# Editing a nanobody against a RelE/ParE family toxin

Target, a type II toxin-antitoxin system RelE/ParE family toxin from Chloroflexota: MPTYEVLLRRRAEKQLDRVPYADHLRIVQALLALQDEPRPAGCRKLFDAIYRIRVGAYRIVYKVDDEKKQVVVGKIARRREDTYKGIGGLFQ

Starting nanobody: EVQLQASGGGLVQAGGSLRLSCAASRSISTFRSTGWYRQAPGKQRELVASIRRGGGTDYPDSVKGRFAISRDNAENTVYLQMNSLKPEDTAVYYCNTLVEGYTFFWGQGTQVTVSS

The site combined a target strand around Val6 and Leu8, a hydrophobic helical surface including Leu25, Val28, Leu31 and Leu32, and an acidic patch at Glu13 and Asp17. The nanobody engaged it through its three complementarity-determining regions (CDRs) and its framework.

All structures and outcomes here were computed, not measured. Residues are numbered sequentially along each chain, without an antibody numbering scheme.

## 1. p.Arg32Tyr

In the prediction, p.Arg32Tyr seemed to diminish affinity. Binder Arg32, in CDR1, had formed a salt bridge with target Asp17, whereas the variant could not be placed reliably. A bulky, neutral ring may have suited this acidic patch poorly. The starting design remained the running best.

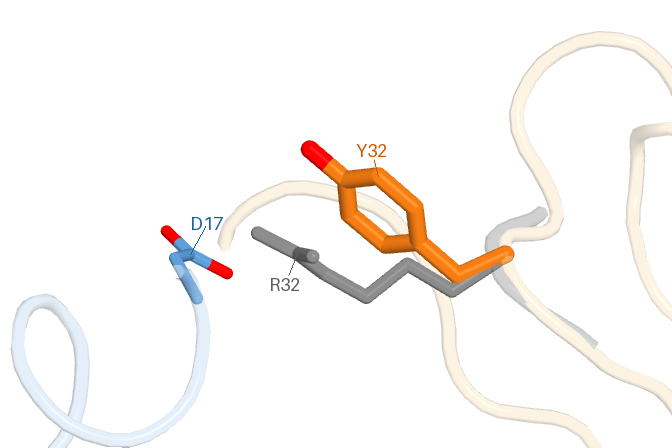
The p.Arg32Tyr edit is overlaid on the earlier pose, with the old side chain gray, the new one orange and target Asp17 blue. Throughout, dashed lines are the polar contacts of just the one model drawn; the description keeps to bonds found in a majority of the models.

## 2. p.Asp58Ile + p.Phe104Asn

In the p.Asp58Ile + p.Phe104Asn variant, predicted recognition of the target was poorer. Asp58 in CDR2 had rested against target Leu25, and Phe104 in CDR3 against target Val6, Val28, Leu31 and Leu32. No dependable pose emerged, and both edits were dropped. A small amide would cover that hydrophobic surface poorly, although neither edit was tested alone.

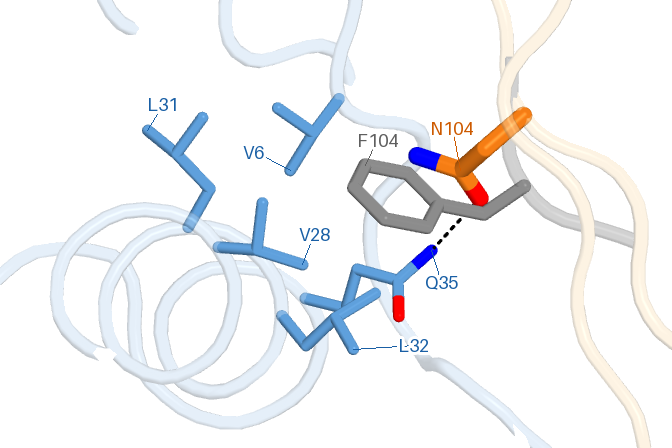
The p.Phe104Asn edit is shown with target Val6, Val28, Leu31 and Leu32.

## 3. p.Arg32Ala

According to the prediction, the p.Arg32Ala variant bound about as well as the running best. Alanine gave up the salt bridge and only grazed target Glu13 and Asp17. The pose shifted: binder Leu47 reached target Leu25 and Val28, while binder Asp58 and Tyr102 lost some packing. The bridge thus appeared dispensable when the replacement was small. The edit was not kept.

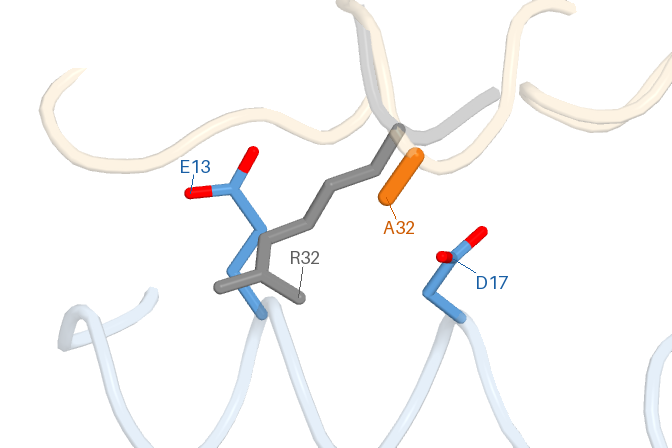
The p.Arg32Ala edit is shown near target Glu13 and Asp17, with the old binder overlaid on the new pose.

## 4. p.Arg32Tyr + p.Tyr102Leu

If tested, p.Arg32Tyr + p.Tyr102Leu would be expected to fall behind the running best. Tyr102 in CDR3 had contacted target Leu8, Glu13 and Leu16 and hydrogen-bonded to Asp17 and His24. The variant had no trustworthy pose and was discarded. Since p.Arg32Tyr was already unfavorable alone, this said little about the leucine.

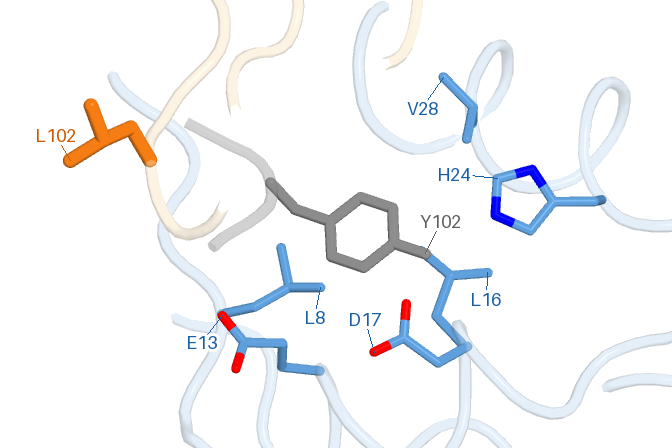
The p.Tyr102Leu edit is overlaid on the earlier pose among target Leu8, Glu13, Leu16, Asp17 and His24.

## 5. p.Arg52Leu + p.Asn96Trp

The pair p.Arg52Leu + p.Asn96Trp seemed to leave predicted affinity roughly intact. In CDR2, Leu52 kept arginine's contact with target Tyr21 and added His24. In CDR3, Trp96 lay against target Val28, whereas asparagine had only brushed Leu32. However, binder Tyr37 lost target Leu32 and binder Leu98 lost target Val28, so gains and losses may have cancelled. Neither edit was retained.

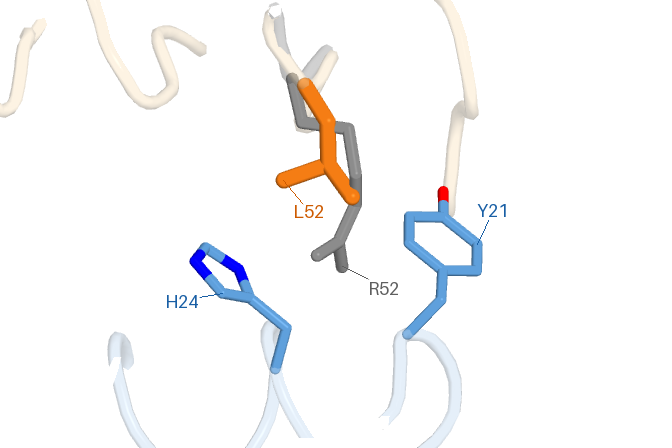
The p.Arg52Leu edit is shown with target Tyr21 and His24, with the old binder overlaid on the new pose.

## 6. p.Gly101Leu

With p.Gly101Leu, modelled recognition of the target was poorer. The backbone of Gly101 in CDR3 had hydrogen-bonded to target Glu13, and the variant gave no reliable pose. Glycine may have permitted a turn or close approach that leucine could not, and it was kept.

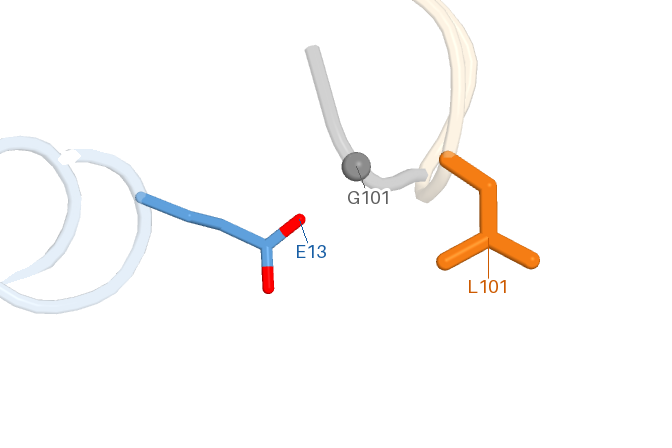
The p.Gly101Leu edit is overlaid on the earlier pose beside target Glu13.

## 7. p.Arg32Tyr + p.Gly101Tyr

The p.Arg32Tyr + p.Gly101Tyr variant was predicted to bind worse than the running best. Large rings replaced the binder residues that had bonded to target Asp17 and Glu13. Crowding at the acidic patch was plausible, but the pose was too uncertain to show it. The starting design still stood.

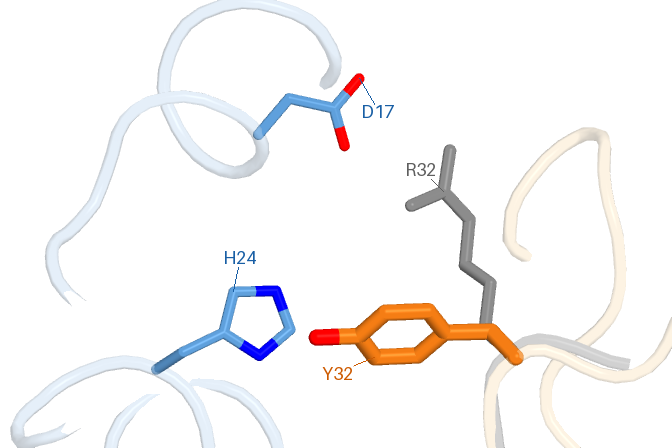
The p.Arg32Tyr edit is overlaid on the earlier pose near target Asp17 and His24.

## 8. p.Ser33Tyr

In a test, p.Ser33Tyr would be expected to come out ahead of the running best. Ser33 in CDR1 had made no consistent contact, but tyrosine reached target Val28, probably covering hydrophobic surface beyond serine's reach. Binder Leu98 switched from target Val28 to Leu8, and binder Arg32 gained a salt bridge to target Glu13. Binder Tyr102 meanwhile lost its packing against target Leu8 and Glu13. This variant became the running best.

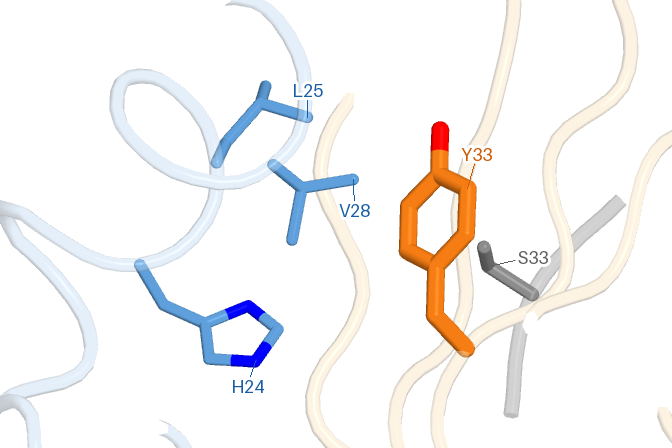
The p.Ser33Tyr edit is shown with target His24, Leu25 and Val28.

## 9. p.Asp58Tyr + p.Tyr102Leu

Together, p.Asp58Tyr + p.Tyr102Leu seemed to enhance computed affinity. Binder position 58 still met target Leu25, now with an aromatic ring, generally a better partner for leucine than a carboxylate. Binder Leu102, like the tyrosine just before it, only skimmed the target. Binder Arg52 gained a hydrogen bond to the backbone of target Asp17. Their contributions could not be separated, and both edits were carried forward.

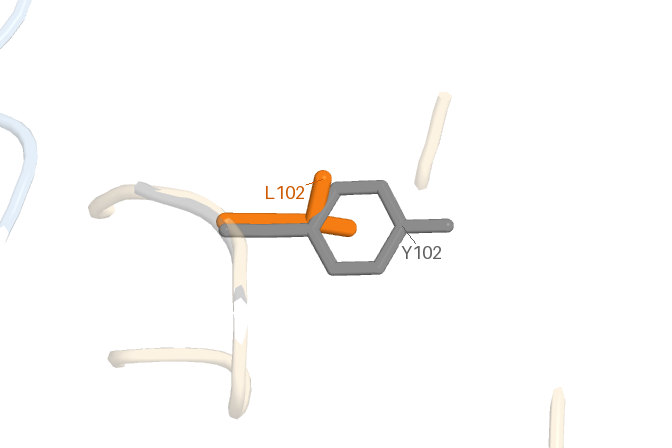
The p.Tyr102Leu edit is shown with no target residue close enough to draw.

## 10. p.Gly55Ala + p.Leu102Asn

In the p.Gly55Ala + p.Leu102Asn variant, predicted recognition was poorer. Ala55 in CDR2 lost glycine's faint contact with target Tyr21, while binder Asn102 gained a hydrogen bond from its backbone to target Glu13. The contacts did not explain the decline, and both edits were dropped.

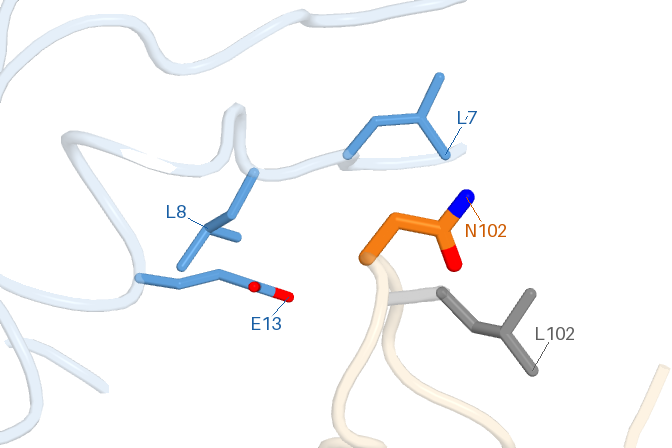
The p.Leu102Asn edit is shown with target Leu7, Leu8 and Glu13.

## 11. p.Arg52Tyr + p.Arg53His

According to the prediction, p.Arg52Tyr + p.Arg53His bound worse than the running best. Binder Arg52 had hydrogen-bonded to the target backbone at Asp17 and Val19. Tyrosine kept the packing against target Tyr21 and His24 but bonded to the Leu25 backbone instead. Binder His53 grazed target Asp17, where arginine had lacked a stable contact. Losing Arg52's multiple hydrogen-bond donors may have mattered, though this was not isolated. Both arginines stayed.

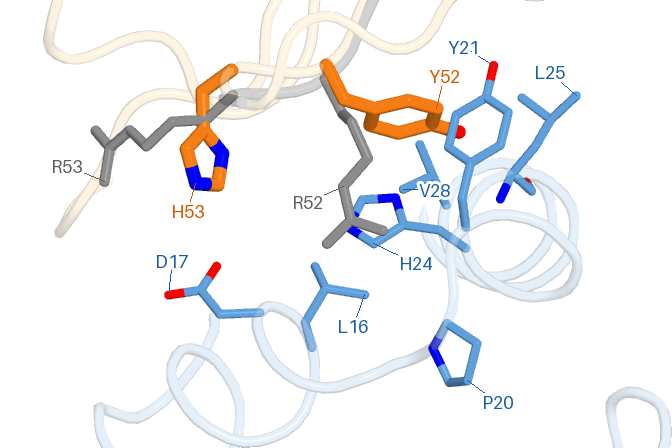
The p.Arg52Tyr + p.Arg53His edits are shown with target Asp17, Tyr21, His24 and Leu25.

## 12. p.Thr103Leu

If tested, p.Thr103Leu would be expected to finish far behind the running best. Thr103 in CDR3 had hydrogen-bonded to the backbone of target Val6. Leucine instead leaned on target Leu7, and binder Asn96 lost contact with target Leu32. The larger side chain may have kept CDR3 from settling along the strand. The edit was rejected.

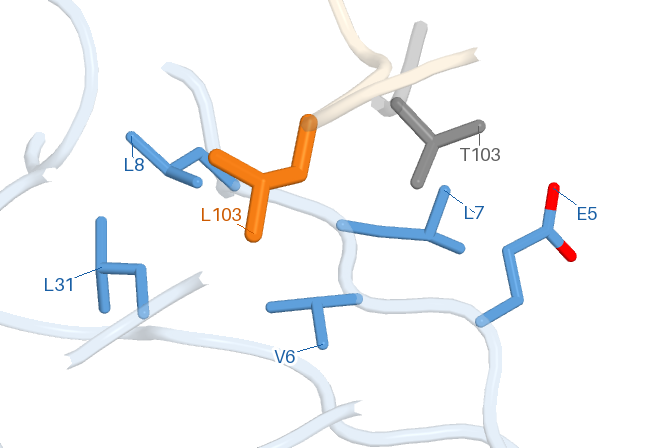
The p.Thr103Leu edit is shown with target Val6, Leu7 and Leu8.

## 13. p.Thr103Ile

The p.Thr103Ile edit seemed to diminish predicted affinity greatly. Threonine's bond gave way to a backbone-to-backbone hydrogen bond with target Val6, and isoleucine contacted Val6, Leu8 and Leu31. These apparently favorable contacts did not explain the result, although added hydrophobic bulk had again fared badly here. Threonine remained.

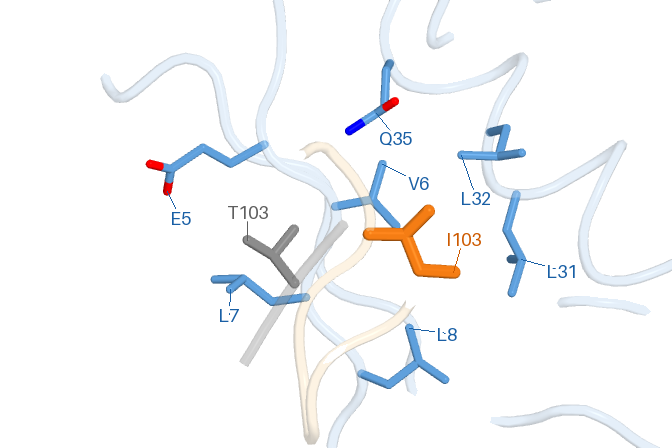
The p.Thr103Ile edit is shown with target Val6, Leu8 and Leu31.

## 14. p.Tyr33Trp + p.Leu98Phe

With p.Tyr33Trp + p.Leu98Phe, computed recognition was poorer. Binder Trp33 added target His24 and Leu25 to the Val28 contact, and Phe98 in CDR3 pressed against target Leu8 and Leu16, which leucine had scarcely reached. However, binder Arg52 lost its hydrogen bonds to the target backbone. The larger rings may have gained packing at the expense of that polar anchor, and neither was kept.

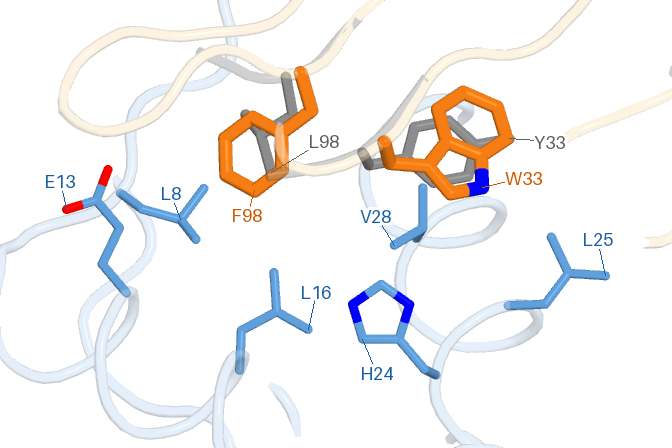
The p.Tyr33Trp + p.Leu98Phe edits are shown with target Leu8, Leu16, His24, Leu25 and Val28.

## 15. p.Thr103Gly

The p.Thr103Gly variant was predicted to bind better than the running best. Glycine gave up threonine's hydrogen bond and hardly touched the target, but its neighbors paired backbone to backbone with the strand: binder Leu102 with target Leu8, and binder Phe104 with target Val6. Binder Leu98 also regained target Leu8. Removing the side chain probably let CDR3 lie along the strand, a reading consistent with the poor results for leucine and isoleucine. The edit was carried forward.

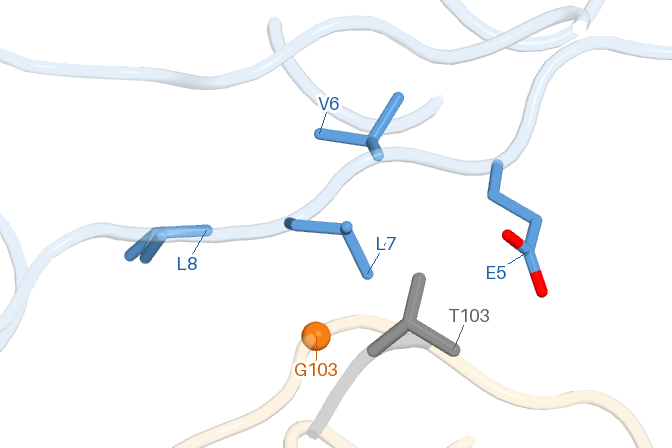
The p.Thr103Gly edit is shown with target Glu5, Val6, Leu7 and Leu8.

## 16. p.Ile28Val + p.Ser29Phe

In a test, p.Ile28Val + p.Ser29Phe would be expected to come out ahead of the running best. Neither CDR1 position contacted the target consistently, before or after. Elsewhere, binder Arg53 gained a salt bridge to target Asp17, and the backbone of binder Phe104 bonded to target Gln35, although binder Glu100 approached the like-charged target Glu13. The benefit was presumably indirect, perhaps through loop shape. Both edits were kept.

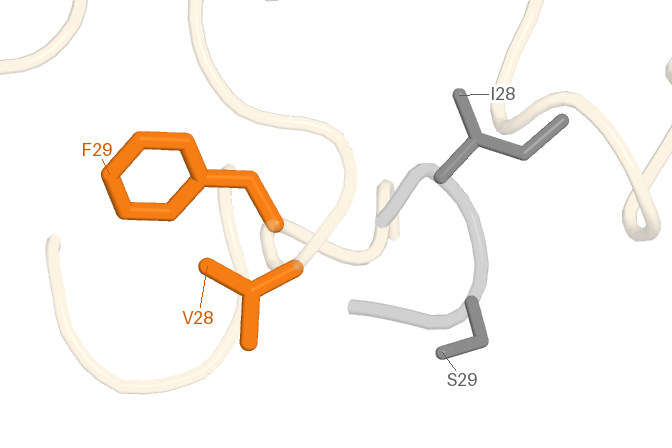
The p.Ile28Val + p.Ser29Phe edits are shown with the old binder overlaid on the new pose and no target residue close enough to draw.

## The resulting design

Variant 16 was the overall best, with a confidently modelled interface and far better predicted binding than the start. It carried p.Ile28Val + p.Ser29Phe + p.Ser33Tyr + p.Asp58Tyr + p.Tyr102Leu + p.Thr103Gly.

Final nanobody: EVQLQASGGGLVQAGGSLRLSCAASRSVFTFRYTGWYRQAPGKQRELVASIRRGGGTYYPDSVKGRFAISRDNAENTVYLQMNSLKPEDTAVYYCNTLVEGLGFFWGQGTQVTVSS

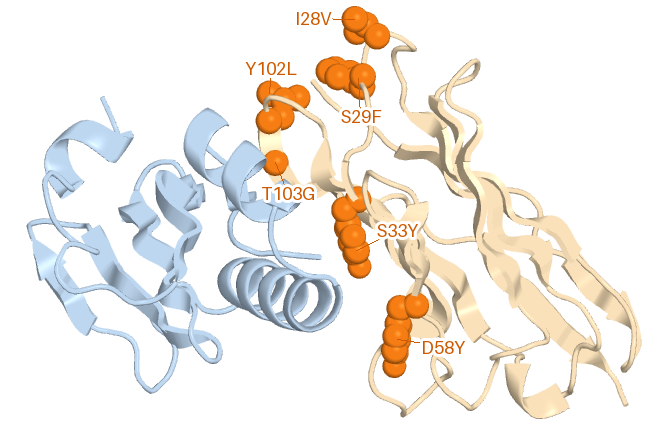
The final complex is shown with the target pale blue, the binder pale orange and side chains that differ from the start as orange spheres.

## What the target wants from a binder

On the target's hydrophobic surface, the predictions favored a set of aromatic binder residues: Phe104 spanning strand and helix, Tyr33 on target Val28, and Tyr58 on target Leu25. Along the strand they favored glycine at binder position 103, with its neighbors pairing through their backbones.

Around target Glu13 and Asp17, the favored design used binder Arg32 and Arg53 for salt bridges, Arg52 for bonds to the target backbone, and Gly101 for a bond from its own backbone. Framework Tyr37, Leu47 and Trp106 also made contacts but were never varied.

The predictions argued most strongly against leucine or isoleucine at binder position 103, and also against tyrosine at 32, leucine at 101, and enlarging 33 and 98 together. They favored added packing where it left room for the backbone and preserved the polar anchors.